Designing an antibody Fv against a DUF2914 domain-containing protein

The target was a DUF2914 domain-containing protein from Bacteria candidate phyla: MPAEKINEKIKAGVVFGAAGPVPRWFTWRKKKILVTSVNYKWKSTDGKAVLLHFAVSADSGNYEISFNRDSMEWKLLKSEIL

The starting Fv, with VH and VL each numbered sequentially, was: VH: EVQLVESGGGLVQPGGSLRLSCAASGFDFRLGWMHWVRQAPGKGLEWVARIKVDDGDTRYADSVKGRFTISADTSKNTAYLQMNSLRAEDTAVYYCSRGGSPFQRFLDVWGQGTLVTVSS VL: DIQMTQSPSSLSASVGDRVTITCRASQDVYNNVAWYQQKPGKAPKLLIYSASTLQSGVPSRFSGSRSGTDFTLTISSLQPEDFATYYCQQNYDDLLTFGQGTKVEIK

Predicted structure:
């Protein structure tokens, strides 16, 4: 399945380490998705807000999630279901 | 096979305008991140701009902000770089490149480049 | 902007030599560094991504490593086709930046 744009608010379970947040799971449309690896992370800027992006793998597929450091909001931006 | 082909380069006077095209094939263009990178003669690589094709989100290097516009047309699988108010320092080979998959941020495919010369 | 300071700017080496090129990021970029090879008149070619992962089709004599904000590209045994200019690039910030380049020339 090709990657699909989502752009929806999510809840995330996160461990904060020395290198910042590490997402462990998130919920999307009542489903809990367990992160099996964080493959890639990067930052972007939206106005003054810094967004942290995470490319993550789960059993169901690959996902891009973001964290807005100002609002503390997590979003699912893209999914690629396996 | 993934391919990117640039066109539209040429000779233009300072203050002039030029539009570059980057025709893409072999991947889902709608999900692509498309970049322009330039290289002045005998110099290194300079990133110019990128567009997220799916939502039109753009970013520009400070050296081109307000003068260059990156865009994409999904019906033609083509990215564009509109260059206005051109200066001599814009003289370069312009490459288009694809960012990796939607979950990666390196430039894994490059076109052959198109030369832009800004000279009186 | 995140600056990538690449060294040396050029080097001369013989076929079979071990070659090491370094980049230092002006701030933490984690593993978000790629290395590119460019031959005269050609487009750059991706060699290494995520600091140390070899792109498909790239010979195993190329390797990349990270120590904090210091990144290294190594060619274990230089071949004739490796005489080229090499660039590092950070892709942690969505404003991408390249190192200045390192020209590897035949001795």
């Amino acid at each position: 399945m090709p990657a699909e744009k989502i752009n929806e608010k999510i809840k995330a379970g996160v461990v904060f380490g020395a290198a910042g947040p590490v997402p462990r799971w998130f919920t999307w449309r009542k489903k809990k998705i367990l992160v099996t690896s964080v493959n890639y992370k990067w930052k972007s800027t939206d106005g003054k807000a810094v967004l942290l992006h995470f490319a993550v793998s789960a059993d169901s597929g690959n996902y891009e999630i973001s964290f807005n450091r100002d609002s503390m909001e997590w979003k699912l931006l893209k999914s690629e279901i396996l | 096979e993934v391919q990117l082909v640039e066109s539209g380069g040429g000779l233009v006077q300072p203050g002039g305008s030029l539009r570059l095209s980057c025709a893409a094939s072999g991947f889902d263009f709608r999900l692509g991140w498309m970049h322009w990178v330039r290289q002045a003669p005998g110099k290194g690589l300079e990133w110019v701009a990128r567009i997220k094709v799916d939502d039109g989100d753009t970013r520009y290097a400070d050296s081109v902000k307000g003068r260059f516009t990156i865009s994409a047309d999904t019906s033609k699988n083509t990215a564009y770089l509109q260059m206005n108010s051109l200066r001599a320092e814009d003289t370069a080979v312009y490459y288009c490149s694809r960012g990796g998959s939607p979950f990666q941020r390196f430039l894994d495919v490059w076109g052959q480049g198109t030369l832009v010369t800004v000279s009186s | 902007d995140i600056q990538m300071t690449q060294s040396p700017s050029s080097l001369s080496a013989s076929v079979g030599d071990r070659v090491t090129i370094t980049c230092r990021a002006s701030q933490d970029v984690y593993n978000n560094v790629a290395w590119y090879q460019q031959k005269p008149g050609k487009a750059p070619k991706l060699l290494i991504y995520s600091a140390s992962t070899l792109q498909s089709g790239v010979p195993s004599r190329f390797s990349g490593s990270r120590s904090g904000t210091d990144f290294t590209l190594t060619i274990s045994s230089l071949q004739p086709e490796d005489f080229a200019t090499y660039y590092c690039q950070q892709n942690y910030d969505d404003l991408l930046t390249f190192g200045q380049g390192t020209k590897v020339e035949i001795k």

All structures and binding changes here came from a model's predictions for each variant, not from measurements.

The first variant changed VL aspartate 94 to glycine, and predicted affinity decreased. In CDR-L3, Asp94 had made a backbone-to-backbone hydrogen bond with target Lys43 and rested against target Ser44. Glycine can form the same bond, but its flexibility may have loosened the loop. The variant had no reliable pose in which to check this.

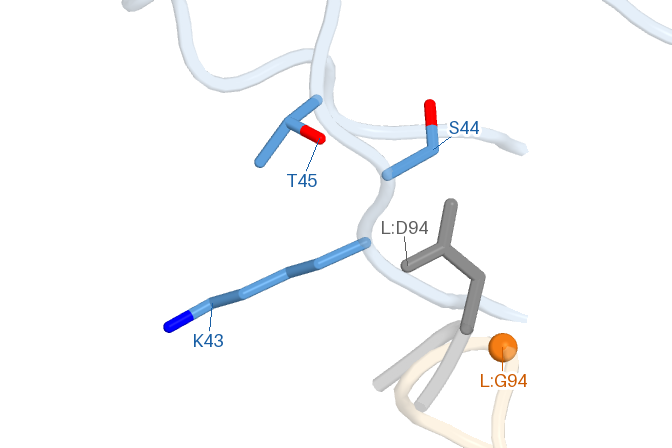
VL aspartate 94 to glycine, with the old side chain in gray, the new residue in orange, and target Lys43, Ser44 and Thr45 in blue. The close-ups each come from a single predicted structure, whose polar contacts are dashed; the discussion ignores those that don't recur across predictions.

Changing VH phenylalanine 103 to glutamine and VL aspartate 94 to tyrosine gave a variant that scored below the parent sequence. VH Phe103 in CDR-H3 had covered target Ala55, Asn62, Tyr63, Glu64, Lys78 and Glu80. A polar amide may have replaced that ring poorly, but the new pose was uncertain and either change could have been responsible.

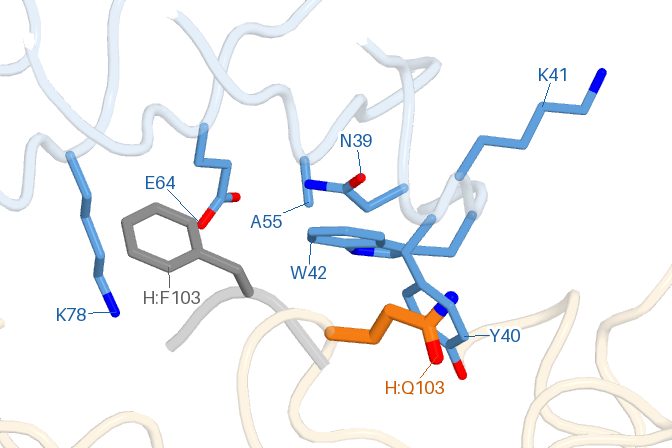
VH phenylalanine 103 to glutamine, overlaid on the parent pose near target Ala55, Glu64 and Lys78.

With VL tyrosine 92 to aspartate and VL aspartate 93 to glutamine, predicted affinity was lower. VL Tyr92 had lain along target Lys41, Trp42 and Lys43 and paired its backbone with Lys43, which VL Asp93 also touched. A short, charged aspartate would probably cover less of this strand than a ring, although no dependable pose emerged.

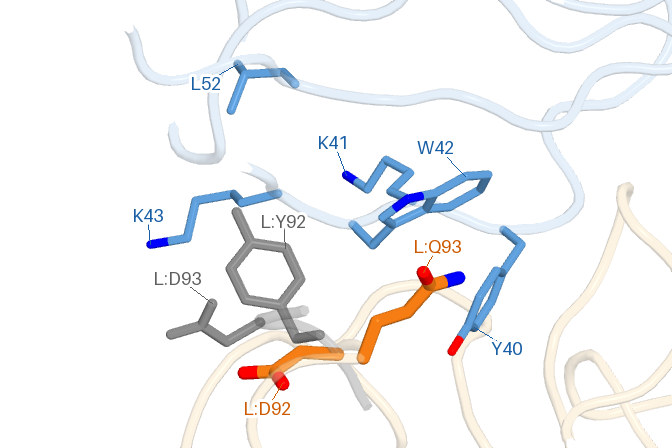
VL tyrosine 92 to aspartate and aspartate 93 to glutamine, beside target Lys41, Trp42 and Lys43.

A variant combining VH arginine 105 to tryptophan with VH phenylalanine 106 to valine was predicted to bind worse. VH Arg105 had packed against target Tyr40 and Trp42, while VH Phe106 only grazed Tyr40. Arginine's flat, positive tip suits aromatic rings, so its loss may have mattered, but the new contacts were unresolved.

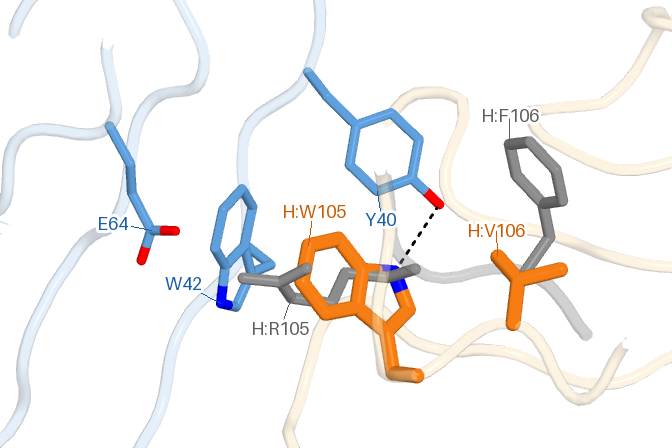
VH arginine 105 to tryptophan and phenylalanine 106 to valine, with target Tyr40, Trp42 and Glu64.

VL asparagine 91 to tryptophan, together with VL tyrosine 92 to glutamate, decreased predicted affinity. The pair removed both the amide that had hydrogen-bonded to target Tyr40 and the ring that had covered the residues following it. The variant could not be placed with confidence, leaving the cost of each change unknown.

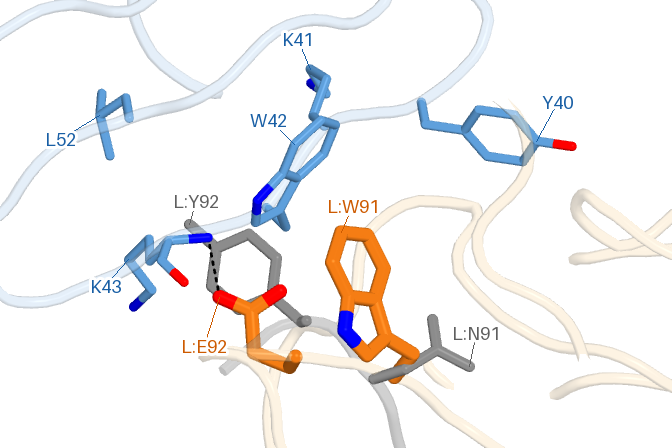
VL asparagine 91 to tryptophan and tyrosine 92 to glutamate, along target Tyr40 to Lys43.

The pairing of VH aspartate 54 to tyrosine and VL asparagine 91 to phenylalanine scored below the parent sequence. VH Asp54 in CDR-H2 had touched target Lys5 and formed a salt bridge with target Lys78. No trustworthy pose was found, but tyrosine lacks the charge for that bridge, and a phenylalanine ring cannot reproduce asparagine's hydrogen bond to target Tyr40.

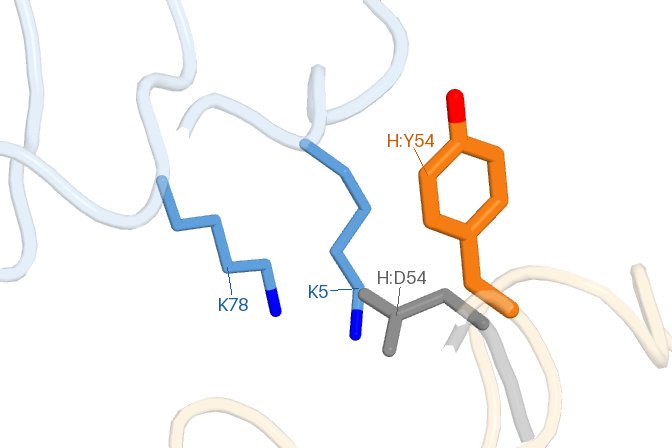
VH aspartate 54 to tyrosine, with target Lys5 and Lys78.

After VH leucine 31 to valine and VH aspartate 54 to leucine, predicted affinity was lower. VH Leu31 had leaned on Pro2 and Ala3 in a target loop. Valine has less reach, and leucine at VH 54 offers no charge to the target's lysines. Either could explain the result, though the variant's placement was unclear.

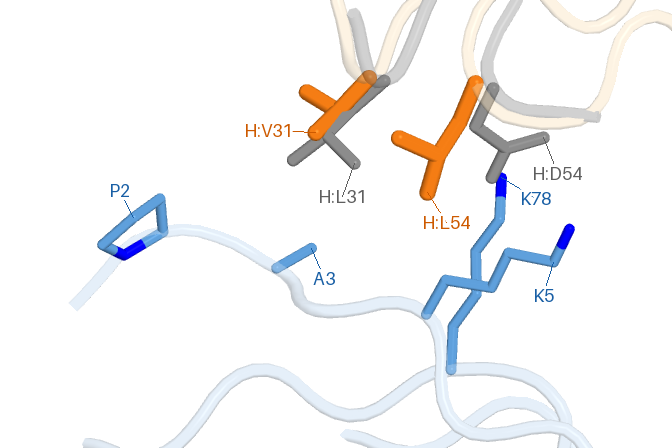
VH leucine 31 to valine and aspartate 54 to leucine, overlaid on the parent pose with target Pro2, Ala3, Lys5 and Lys78.

On its own, VL aspartate 94 to histidine decreased predicted affinity. The earlier contacts with target Lys43 and Ser44 could not be followed into a convincing pose. Since both glycine and histidine fared worse, aspartate's shape or its negative charge near the lysine may have helped.

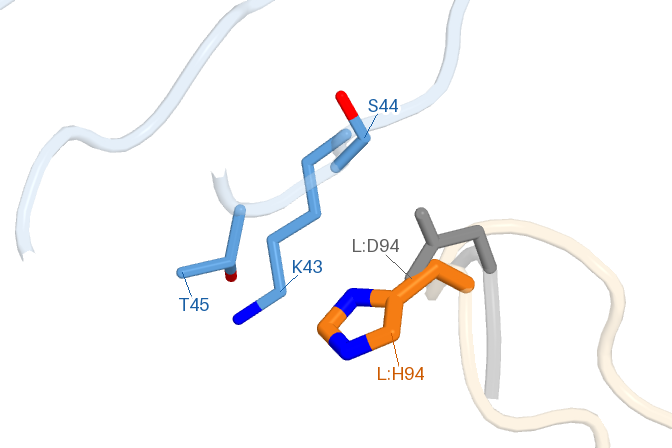
VL aspartate 94 to histidine, overlaid on the parent pose with target Lys43, Ser44 and Thr45.

The variant carrying VH arginine 105 to glycine and VL aspartate 94 to glutamate was predicted to bind worse. Glycine removed the side chain that had met target Tyr40 and Trp42, while glutamate kept the charge at VL 94 on a longer arm. The first was chemically more drastic, but the pose was uncertain and the effects could not be separated.

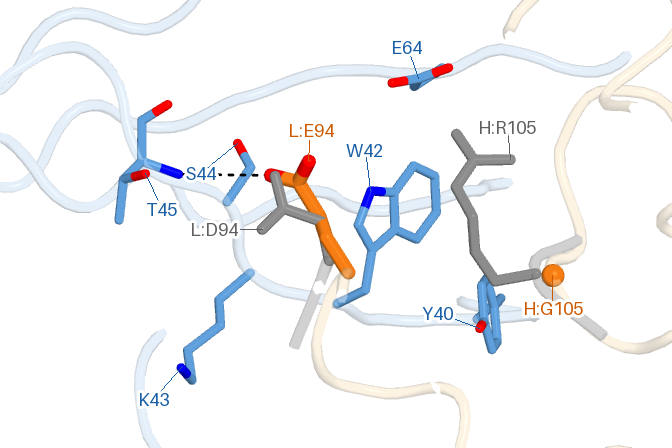
VH arginine 105 to glycine and VL aspartate 94 to glutamate, with target Tyr40, Trp42, Lys43 and Ser44.

Changing VH proline 102 to phenylalanine and VH phenylalanine 103 to leucine increased predicted affinity. VH Pro102 had touched only target Ala3, whereas Phe102 also reached target Asn62, Tyr63, Lys78 and Glu80. VH Leu103 kept just the contact with Asn62. In effect, the ring moved one position along CDR-H3 and took over much of the same patch. It may have fitted better there, linking the target loop to the strands, where even charged side chains offer hydrocarbon stems to pack against. Both changes entered the parent sequence, which until then had been the starting Fv.

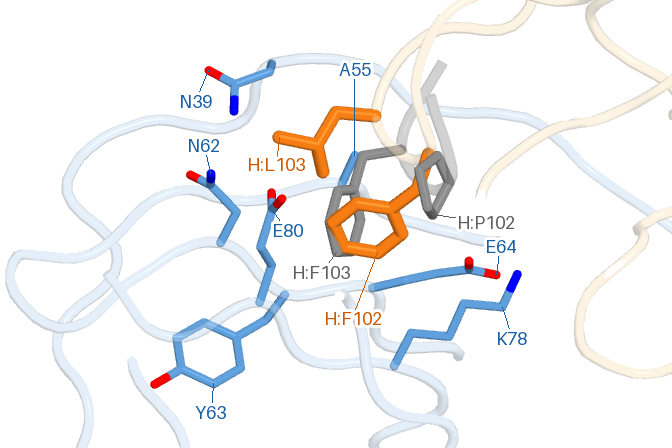
VH proline 102 to phenylalanine and phenylalanine 103 to leucine, with target Asn62, Tyr63, Lys78 and Glu80.

With VH aspartate 55 to serine and VL tyrosine 30 to lysine, the variant scored far below the new parent sequence. VH Asp55 had only brushed target Lys5, while VL Tyr30 had packed against target Lys41. Replacing that ring with a positive charge may have caused repulsion, but there was no reliable pose, and the serine could also have contributed.

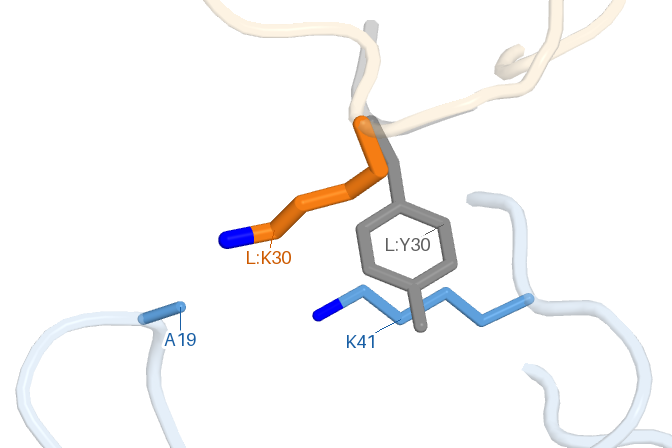
VL tyrosine 30 to lysine, overlaid on the parent pose with target Ala19 and Lys41.

VL valine 33 to leucine greatly increased predicted affinity and was carried forward. Neither residue made a lasting contact with the target, so direct contacts did not explain the gain. Nearby in CDR-L1, VL Asn31 gained a hydrogen bond to the backbone of target Asn39 and packed against target Tyr40. VH Leu103 also reached target Glu80, while VL Asn91 lost its bond to Tyr40. The larger leucine may have acted indirectly, by adjusting how CDR-L1 sat.

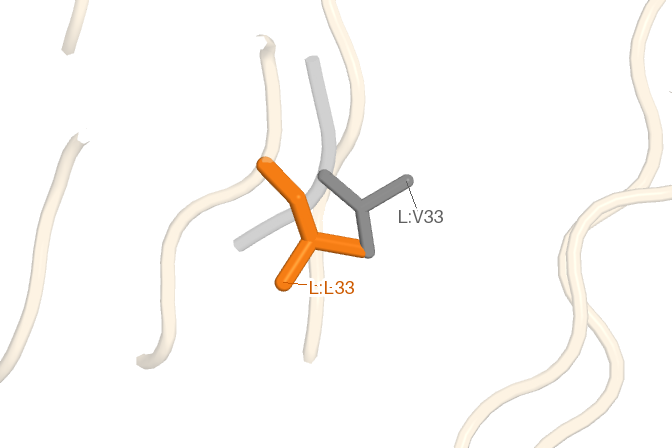
VL valine 33 to leucine, with no target residue near enough to be drawn.

Predicted affinity was much lower after VL tyrosine 92 to tryptophan. Tryptophan kept the contacts with target Lys41, Trp42 and Lys43, including the backbone bond, and added target Leu52. Other contacts appeared, among them VH Trp33 against target Trp42, but VL Asn31 let go of target Asn39 and Tyr40, and VH Leu103 left target Glu80. The bulkier ring may have gained local contact at the expense of the overall fit.

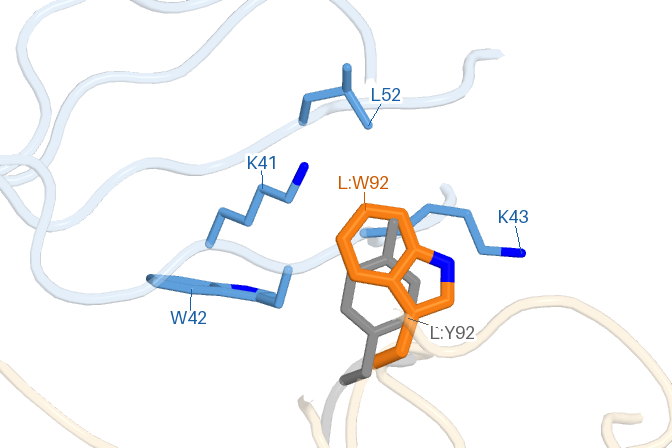
VL tyrosine 92 to tryptophan, with target Lys41, Trp42, Lys43 and Leu52.

A variant joining VH aspartate 57 to serine with VL tyrosine 92 to tryptophan was predicted to bind far worse. Neither residue at VH 57 engaged the target consistently. VL Trp92 again reached target Leu52, and the same VL Asn31 and VH Leu103 contacts disappeared, suggesting that tryptophan was the main cause.

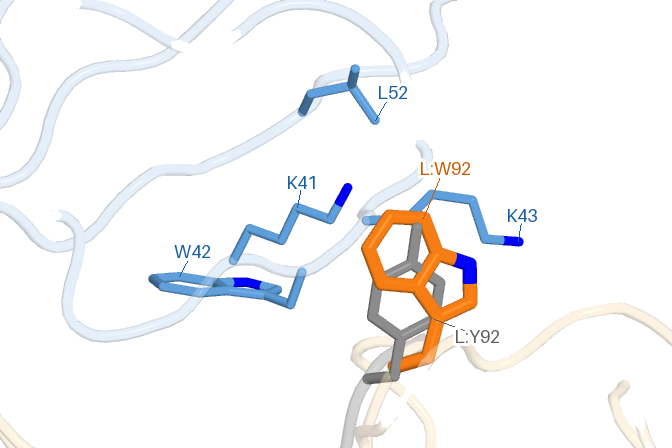
VL tyrosine 92 to tryptophan, beside target Lys41 to Lys43 and Leu52.

Combining VH phenylalanine 106 to proline with VL tyrosine 92 to tryptophan sharply decreased predicted affinity. Proline, like phenylalanine, only skimmed target Tyr40, and tryptophan made the same contacts as before. This time VL Asn31 held on, but despite some gains elsewhere, VH Arg105 lost target Tyr40 and Trp42, and VH Leu103 lost target Glu80. Proline's constrained backbone may have reshaped CDR-H3.

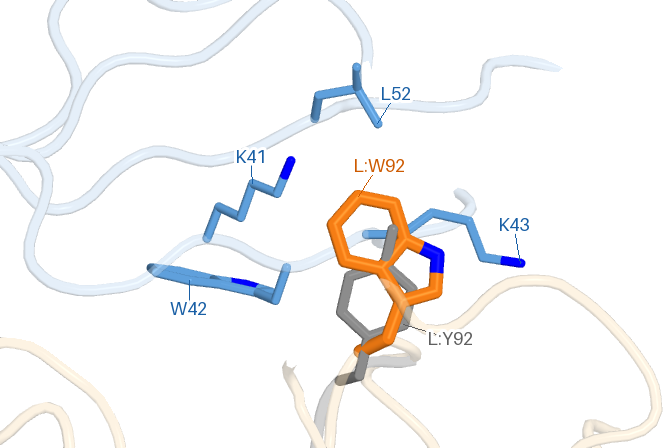
VL tyrosine 92 to tryptophan, shown with target Leu52 and Lys41 to Lys43.

The single change VL serine 50 to aspartate scored far below the parent sequence. In CDR-L2, Ser50 had both packed against and hydrogen-bonded to target Tyr40, which aspartate hardly touched. The VL Asn31 contacts were lost too, and a new salt bridge from VL Asp93 to target Lys43 did not compensate. The space beside Tyr40 appeared to suit a small, neutral hydroxyl better than a carboxylate, which is costly to take out of water.

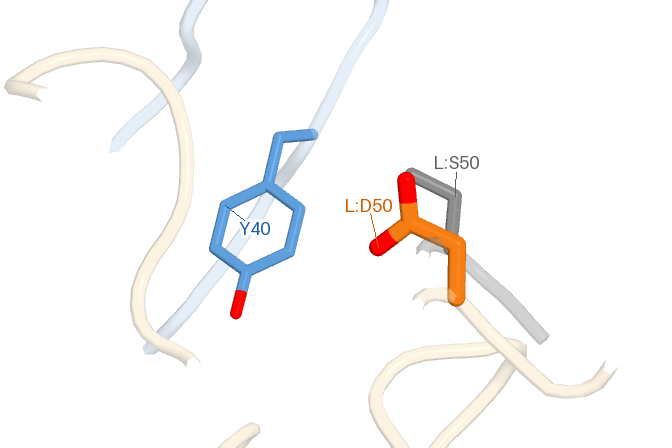
VL serine 50 to aspartate, beside target Tyr40.

With VH tryptophan 33 to tyrosine and VL tyrosine 30 to phenylalanine, predicted affinity was higher, and both changes joined the parent sequence. VH Trp33 had made only glancing contact with target Lys78, whereas Tyr33 hydrogen-bonded to it. VL Phe30 kept the packing against target Lys41 and added target Ala19. A hydroxyl suits a lysine's amino group, and a nonpolar ring suits alanine's methyl, so either change or both may have helped.

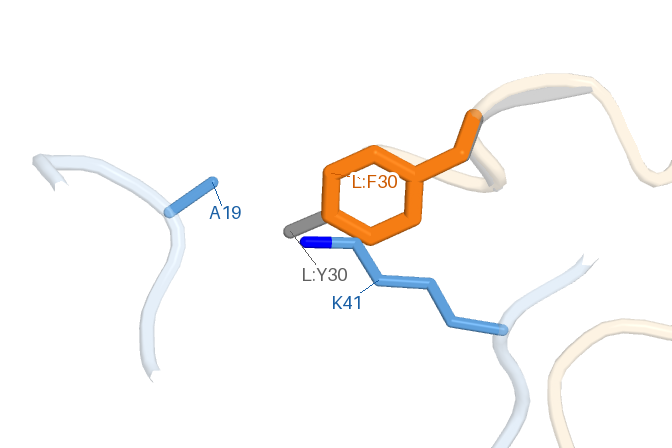
VL tyrosine 30 to phenylalanine, with target Ala19 and Lys41.

VH lysine 52 to tyrosine, made alongside VL tyrosine 92 to tryptophan, decreased predicted affinity. VH Lys52 had lacked a stable target contact, while Tyr52 packed against target Lys78, and VL Trp92 again added target Leu52. However, the pose shifted. Target Lys78 lost its hydrogen bond with VH Tyr33 and its salt bridge with VH Asp54, and VH Arg59 released the backbone of target Thr45. New contacts, including a backbone bond between VH Asp54 and target Ala3, apparently did not offset these losses.

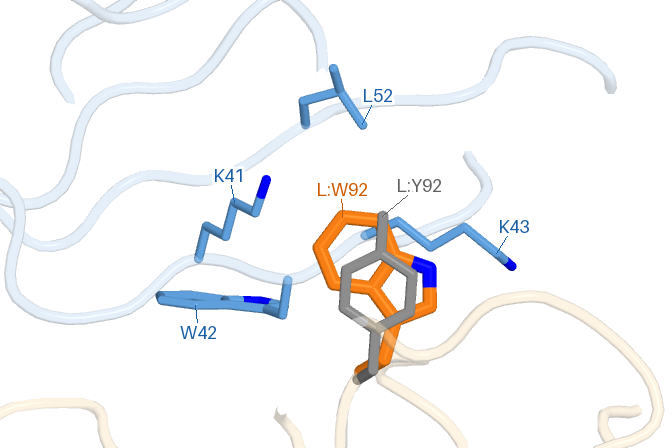
VL tyrosine 92 to tryptophan, near target Lys41, Trp42, Lys43 and Leu52.

The best design carried VH Tyr33, Phe102 and Leu103 with VL Phe30 and Leu33. It had a confidently modelled interface and was predicted to bind far better than the starting Fv.

Its sequence was: VH: EVQLVESGGGLVQPGGSLRLSCAASGFDFRLGYMHWVRQAPGKGLEWVARIKVDDGDTRYADSVKGRFTISADTSKNTAYLQMNSLRAEDTAVYYCSRGGSFLQRFLDVWGQGTLVTVSS VL: DIQMTQSPSSLSASVGDRVTITCRASQDVFNNLAWYQQKPGKAPKLLIYSASTLQSGVPSRFSGSRSGTDFTLTISSLQPEDFATYYCQQNYDDLLTFGQGTKVEIK

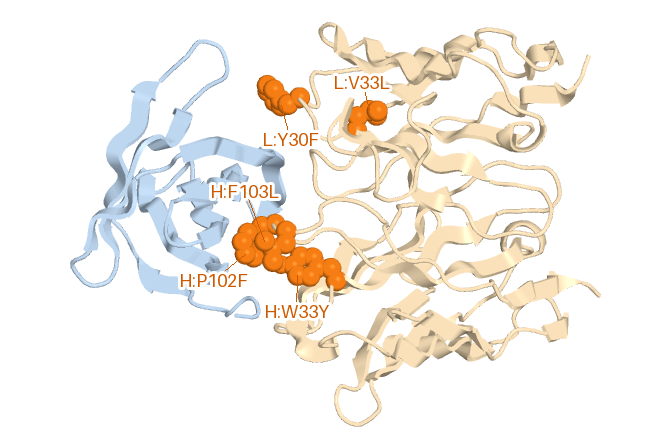
The whole final complex, with the target in pale blue, the Fv in pale orange and side chains that differ from the start as orange spheres.

The predictions favored a binder that held two parts of this target. Along the target strand from Asn39 to Thr45, they favored backbone hydrogen bonds from VL Asn31, Asn32 and Tyr92 and from VH Arg59. Packing came from single aromatic rings at VL 30 and 92 against target Lys41, a small serine at VL 50 beside target Tyr40, and arginine at VH 105 against target Tyr40 and Trp42. Leucine at VL 33 seemed to support this arrangement indirectly.

Around target Asn62, Tyr63 and Lys78, the favored combination was phenylalanine at VH 102 followed by leucine, with VH Tyr33 and Asp54 giving the lysine a hydrogen bond and an opposite charge.

The predictions disfavored tryptophan at VL 92, aspartate at VL 50, and glycine or histidine at VL 94. Variants that put lysine at VL 30 or removed VH Asp54 or Arg105 also scored lower, though always with a second change. Overall, the predictions favored keeping both regions engaged over adding a contact that disturbed either one.